Our target is a bacterial 2,3,4,5-tetrahydropyridine-2,6-dicarboxylate N-acetyltransferase.

Target sequence: MIYSLDGIAPDVADSAWVAPSCHIIGKVTLAENSSVWFGTTIRGDNERITLGKGSNTQENSVLHTDPGCPLTIAENCTIGHNAILHGCTIGENSLIGMGAIVLNRAVIGRNCLIAAGAIIPEGREIPDGSLVIGAPGKVVRQLDEAAIANLRASAEKYQQNARRFRDTLTKV

Starting minibinder: VYTIEEFLEKVEELLSILRAMEMEAEYRAENSGDPADEGMFEFAMSEYMKAAEEIIEELEEMAEDLRNQ

Modelled complex:
């Protein structure tokens, strides 16, 4: 379901895909080849929420903002199942692990792996190429080039799978 | 020269890695065979294992230092 709020409708690129059970409200931009998966809510009733080119937001995730804290996800990111992103910035080619939480004004660099279940507190800045684990999240190592390539491969697999679902998914 | 507090903090980091591994394993057990996730479990586990090995080496160094104080 895609909703207008206060006369503002989501801007959904033609190549983007939104699963039937999603709720996408108001000030939301879904860029080219992005995808939003089943049960996810993107509530753009405060600041703009942007899902960048080729990025995916997997099942049952929540994207929201507070005033002054826009939510920007750059290109080729993977937002894992059951994640909560709130007023943060996610750098390109980063992967937010399943069940992770990223809070207001947190800035995740490019090419990061935020581990499953990690919590990134408000205002935290994570350098490019970081592996972050725990609650609260701690940078425990830097990813090498092979790991960074695997992050891109994840985004590309979800771009392909979104096309498959868009083309062949039918209700029975 | 390391402290007991620094050692215990490193143990908590290791525990956090184990929890992340547990979450990945539980997801894989319930959702095996998903083409979109192919290879991602192995990738995540590999990165977590590398981090765990580094932390264990650090803990061994800390333990030796503490024992000699």
């Amino acid at each position: 379901m895609i909703y207008s709020l206060d006369g503002i409708a989501p801007d959904v690129a033609d190549s983007a895909w939104v699963a039937p059970s999603c709720h996408i409200i108001g000030k939301v931009t879904l860029a080219e080849n992005s995808s939003v998966w089943f049960g996810t809510t993107i509530r753009g009733d405060n600041e703009r929420i942007t899902l960048g080119k080729g990025s995916n937001t997997q099942e049952n995730s929540v994207l929201h903002t507070d005033p002054g804290c826009p939510l920007t996800i750059a290109e080729n990111c993977t937002i894992g199942h059951n994640a909560i992103l709130h007023g943060c910035t996610i750098g390109e080619n980063s992967l937010i692990g399943m069940g992770a939480i990223v809070l207001n004004r947190a800035v995740i660099g490019r090419n990061c792996l935020i581990a499953a279940g990690a919590i990134i507190p408000e205002g935290r800045e994570i350098p490019d190429g970081s592996l972050v684990i725990g609650a609260p999240g701690k940078v425990v190592r830097q990813l090498d080039e092979a790991a960074i390539a695997n992050l891109r491969a994840s985004a590309e697999k979800y771009q392909q799978n979104a096309r498959r679902f868009r083309d062949t998914l039918t209700k029975v | 020269v390391y402290t007991i507090e620094e050692f215990l903090e490193k143990v908590e980091e290791l525990l956090s890695i184990l929890r992340a591994m547990e979450m990945e394993a539980e997801y894989r057990a319930e959702n095996s065979g998903d083409p979109a996730d192919e290879g991602m479990f192995e990738f995540a586990m590999s990165e977590y294992m590398k981090a765990a090995e580094e932390i264990i080496e650090e803990l061994e160094e800390m333990a030796e230092d503490l024992r000699n104080q």

Every structure and every verdict on binding here comes from calculation, with no experiment behind it.

We begin with M40Q, in the binder's second helix, where methionine rests against the target's Ser154. This mutant is predicted to bind more tightly and becomes the running best. Glutamine hydrogen-bonds to the target's Gln58 and Ser154 and touches Leu95. Its amide probably suits these polar neighbors better than methionine does, enough to outweigh a hydrogen bond and a salt bridge lost elsewhere.

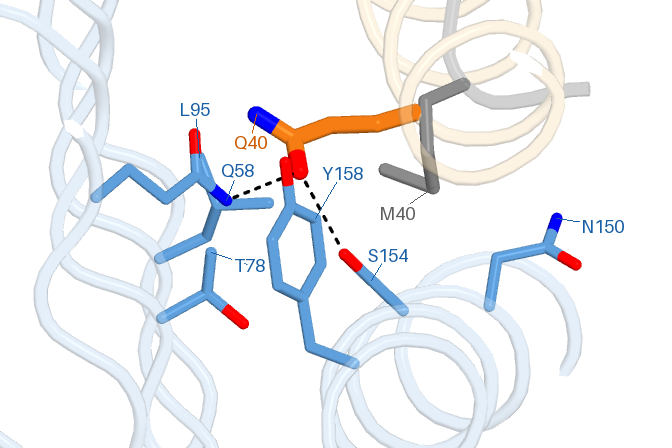
M40Q near the target's Gln58, Leu95 and Ser154, with the old side chain gray, the new one orange and target residues blue. Throughout, dashed lines are the polar contacts of just the one model drawn; some don't hold up in repeat predictions, and the text doesn't count them.

Further along that helix, A51E replaces an alanine that only grazes the target's Leu131, Val140 and Arg141. The ranking is essentially unchanged, so we keep the running best. Glutamate reaches these residues and forms a salt bridge with Arg141, but added contacts evidently need not bring a gain.

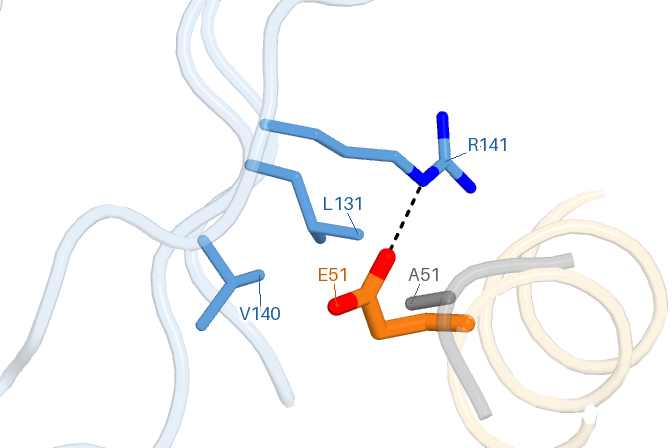
A51E with the target's Leu131, Val140 and Arg141.

Now consider E13L, A20L and Y27H, in the first helix. Glu13 touches the target's Lys138, Ala20 meets Ala116, and Tyr27 lies against Met98 and His81, hydrogen-bonding to the latter. The mutant ranks far worse. Leu13 shifts to the target's Val140, Leu20 adds Ile133, and His27 keeps only Met98. The binder's Met23 also loses the target's Ala116 and Gly117, so the larger Leu20 may be crowding this patch, though it is not tested alone.

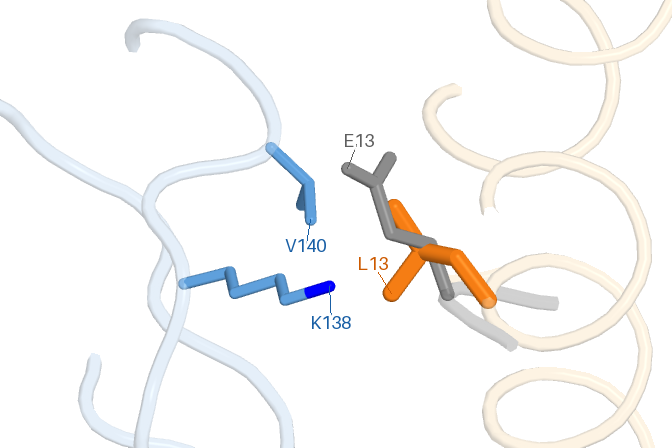
E13L with the target's Lys138 and Val140.

Next come A36S, D37F and Y48F. In the second helix, Ala36 touches the target's Tyr158 and Asn161, Asp37 hydrogen-bonds to His81 and Tyr158, and Tyr48 sits against Ala115 while hydrogen-bonding to the backbone of Ala116. The combination is predicted to weaken binding greatly. Ser36 gains a hydrogen bond to the target's Asn161, but the phenylalanines offer only nonpolar contact, Phe37 with His81 and Met98 and Phe48 with Ala115. The lost hydrogen bonds are a plausible cause.

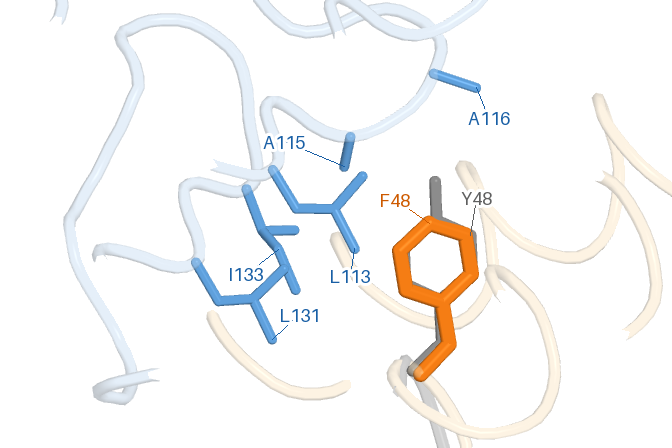
Y48F with the target's Ala115, Ala116 and Ile133.

V1G and G39D change the binder's first residue and a glycine in its second helix, neither in steady contact with the target. The calculation favors this pair, and we carry both forward. Gly1 stays out of contact, while Asp39 forms a salt bridge with the target's Lys157. That charge pairing is the likelier explanation, although the substitutions are not separated. Meanwhile, the binder's Gln40 lets go of the target's Ser154.

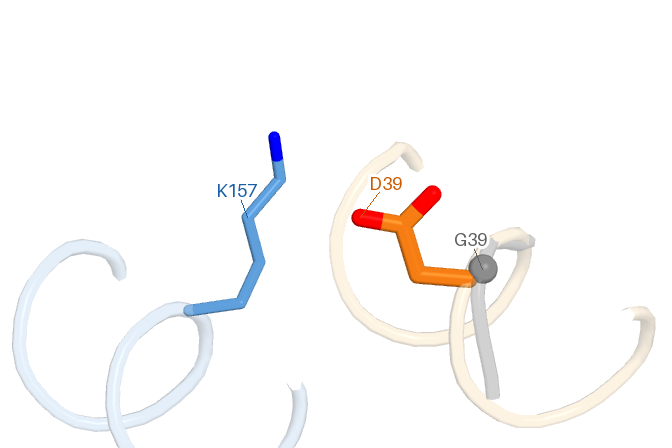
G39D with the target's Lys157.

With I17F and A51Q, we alter a first-helix isoleucine that leans on the target's Ile133, and again the alanine beside Leu131, Val140 and Arg141. Predicted binding is weaker. Phe17 spreads across the target's Leu131, Ile133 and Val140, and Gln51 hydrogen-bonds to Arg141, but the binder's Glu54 loses its salt bridge to that arginine. Both new side chains reach for the same strand residues and may compete for room.

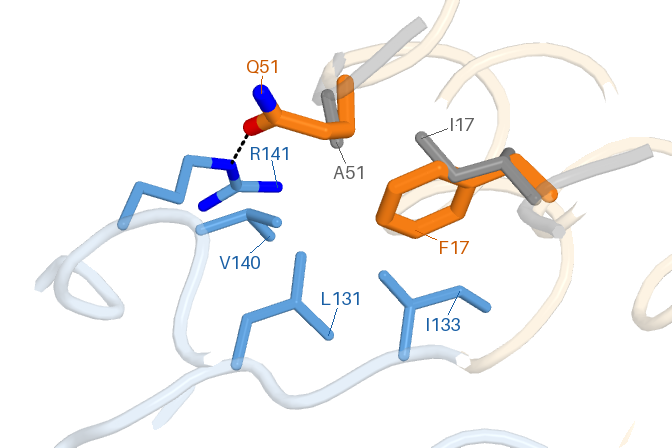
I17F and A51Q with the target's Leu131, Ile133, Val140 and Arg141.

The next mutant combines D34L, Q40Y and A51E. The loop residue Asp34 brushes the target's Asn161, Gln40 hydrogen-bonds to Gln58 and touches Leu95, and Ala51 skims the strands around Arg141. It ranks worse than the running best. Leu34 finds the target's Phe165, and Tyr40 keeps Leu95 but loses the bond to Gln58. Glu51 pairs with the target's Arg141 as Glu54 releases it. Since A51E was neutral earlier, suspicion falls more on its companions.

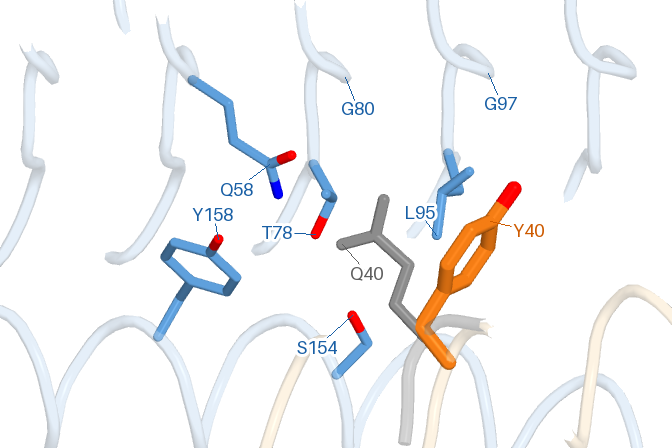
Q40Y with the target's Gln58, Leu95, Ser154 and Tyr158.

Back in the first helix, take E13I, S16A and Y27H. Glu13 now forms a salt bridge with the target's Lys138 and touches Val140, Ser16 meets Ile133, and Tyr27 engages His81 and Met98. Predicted binding stays about level, and the running best stands. Ile13 touches the target's Lys138 without a salt bridge, Ala16 makes only faint contact, and His27 preserves tyrosine's interactions, hydrogen bond included. So the salt bridge seems dispensable, and Y27H alone is unlikely to explain the earlier large drop.

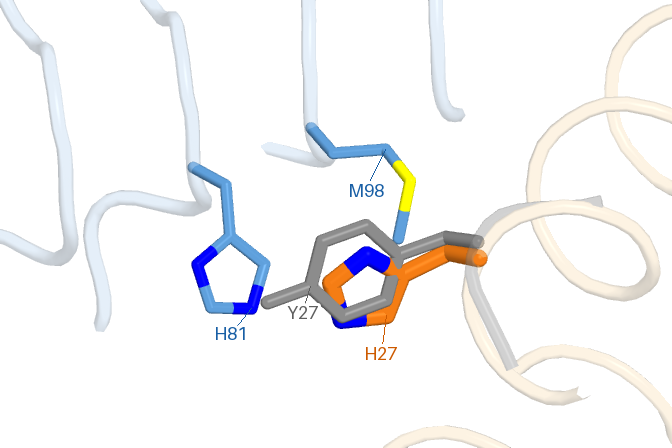
Y27H with the target's His81 and Met98.

E13F, D39Y and Q40A replace the binder residues that make salt bridges to the target's Lys138 and Lys157 and a hydrogen bond to Gln58. The calculation strongly disfavors this mutant. Phe13 still touches the target's Lys138 and Val140. Tyr39 lies along Ala153, Ser154 and Lys157 and hydrogen-bonds to Asn150, while Ala40 hardly reaches Ser154. The new aromatic contacts apparently cannot make up for the polar ones removed, particularly at binder positions 39 and 40.

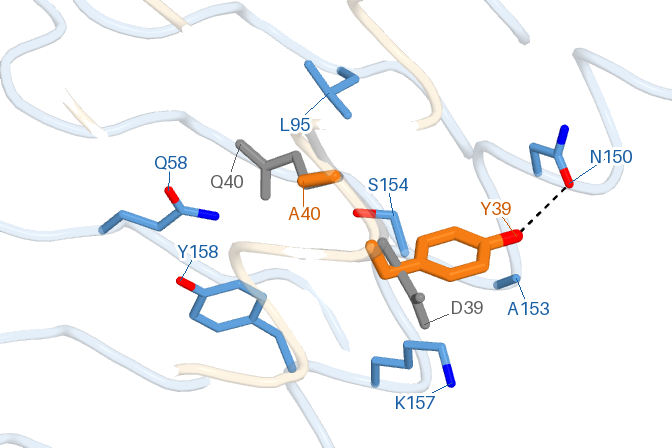
D39Y and Q40A with the target's Gln58, Asn150, Ser154 and Lys157.

Now we make N31H, S32G and A44L, at the end of the first helix, in the connecting loop and in the second helix. None of the original residues has a steady target contact. The set is predicted to strengthen binding and gives us a new running best. His31 and Gly32 remain out of contact, but Leu44 settles against the target's Leu95 and Leu113, taking over from the binder's Phe43. Leucine probably fills this hydrophobic spot better, though the changes around the loop could contribute.

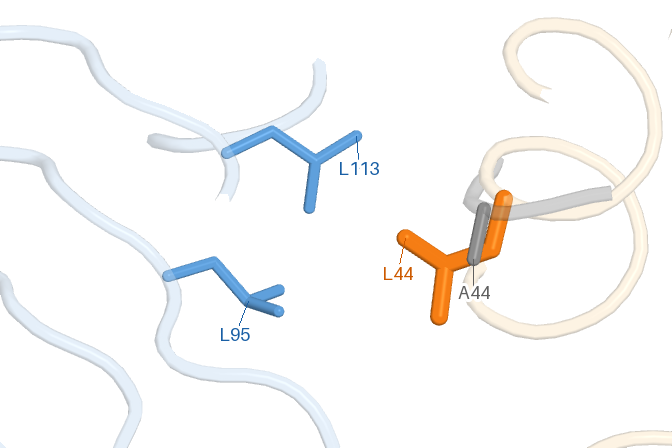
A44L with the target's Leu95 and Leu113.

M23L and L44Q change a position in each helix. Met23 covers the target's Met98, Ala116 and Gly117, and Leu44 contacts Leu95 and Leu113. This pair ranks worse. Leu23 retains only the target's Ala116, Gln44 only Leu113, and the binder's Tyr27 loses its hydrogen bond to His81. Leucine may lack methionine's flexible reach, and glutamine brings a polar group to a greasy surface.

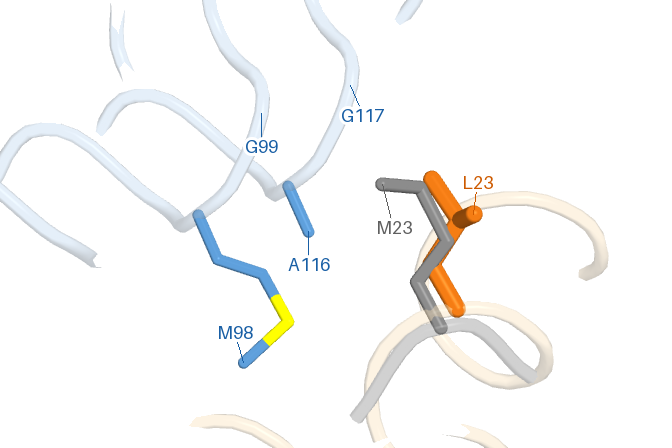
M23L with the target's Met98, Ala116 and Gly117.

Then we have E24W and L44V. Glu24, in the first helix, lies against the target's Met98, and Leu44 again starts against Leu95 and Leu113. The mutant is predicted to bind much more weakly. Trp24 finds no new partner despite its bulk, and Val44 scarcely reaches either leucine. Valine is probably too short, and is also less comfortable in a helix, but tryptophan may share the blame.

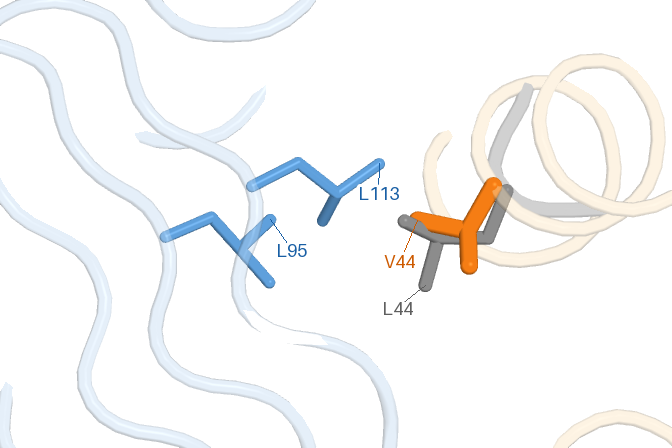
L44V with the target's Leu95 and Leu113.

In E24S, D37M and A51N, the original residues touch the target's Met98, hydrogen-bond to Tyr158, and lightly contact the strands around Val140, respectively. The calculation disfavors the combination. Ser24 largely withdraws from the target's Met98, and Met37 loses the hydrogen bond and most of its contact with Tyr158. Asn51 gains a hold on the target's Leu131 and Val140, which seems too little compensation.

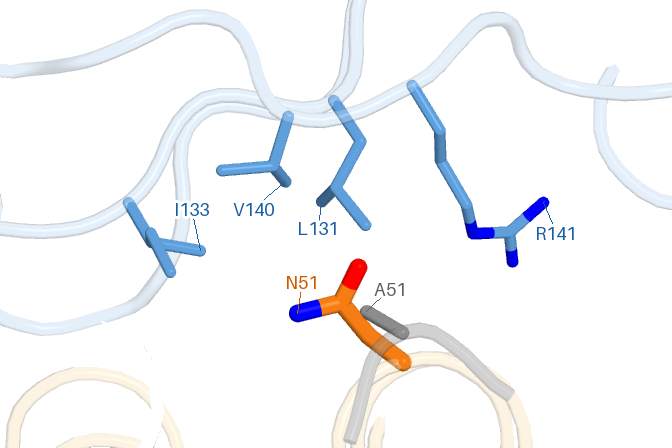
A51N with the target's Leu131, Val140 and Arg141.

E24K, on its own, reverses the charge of the binder residue beside the target's Met98. It is predicted to weaken binding. Lysine keeps that contact, while the neighboring binder residue Met23 loses its own contact with Met98. Disturbed local packing may matter, but the contacts do not explain a preference for negative charge.

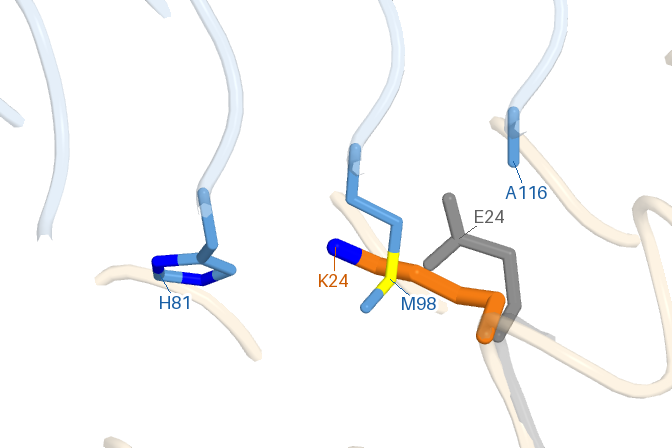
E24K with the target's His81, Met98 and Ala116.

Consider M23I, E24F and Y48L. Met23 spans the target's Met98, Ala116 and Gly117, Glu24 touches Met98, and Tyr48 contacts Ala115 and hydrogen-bonds to the backbone of Ala116. This mutant ranks far worse. Phe24 reaches the target's Met98 and Ala116, but Ile23 has no steady contact, and Leu48 loses the hydrogen bond and only skims the surface. Together, they probably loosen the grip of both helices on the target loop around Ala116.

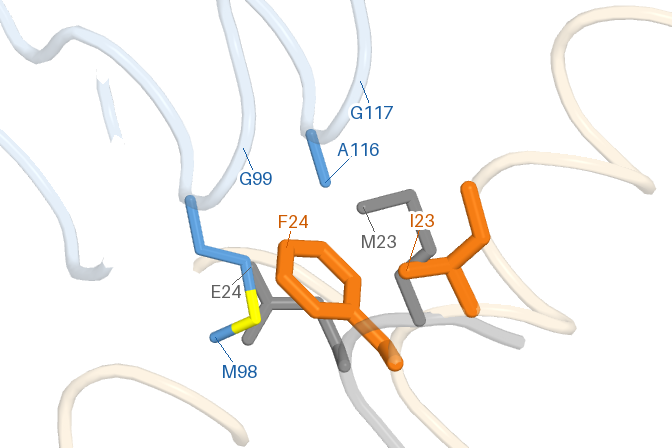
M23I and E24F with the target's Met98, Ala116 and Gly117.

The best design overall therefore carries V1G, N31H, S32G, G39D, M40Q and A44L. It ranks far better than the starting binder, and its interface is predicted with confidence.

Final sequence: GYTIEEFLEKVEELLSILRAMEMEAEYRAEHGGDPADEDQFEFLMSEYMKAAEEIIEELEEMAEDLRNQ

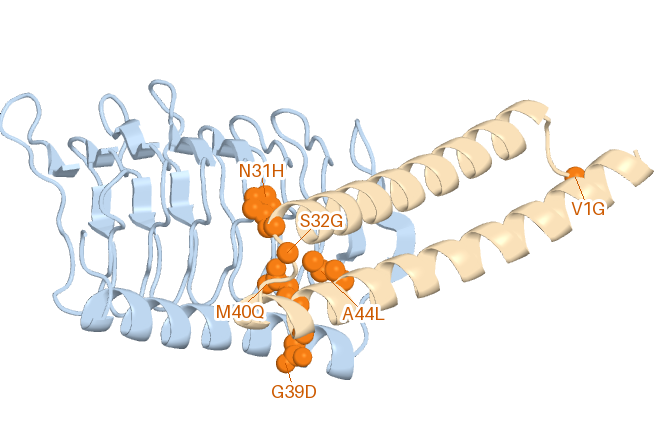
The final complex, with the target pale blue, the binder pale orange and side chains that differ from the start as orange spheres.

So what does this target want? Along the binder's second helix, the predictions favor a negative charge at 39 facing the target's Lys157, and a leucine at 44 against Leu95 and Leu113. At 40 they favor glutamine, which hydrogen-bonds to the target's Gln58 or Ser154, the latter in the final model. They also favor keeping the hydrogen bonds from the binder's Asp37 to the target's Tyr158 and from Tyr48 to the backbone of Ala116. On the first helix, they prefer a flexible methionine at 23 across the target's Met98, Ala116 and Gly117, glutamate at 24, and a hydrogen-bonding ring at 27 facing His81.

The predictions argue against shorter or polar side chains at binder position 44, branched ones at 23, lysine at 24, and trading hydrogen bonds for hydrophobic bulk. Enlarging the binder's Ala51 brings no predicted benefit. Most of these preferences are inferred from combined substitutions, so the firmest are those tested alone: glutamine over methionine at 40, and glutamate over lysine at 24.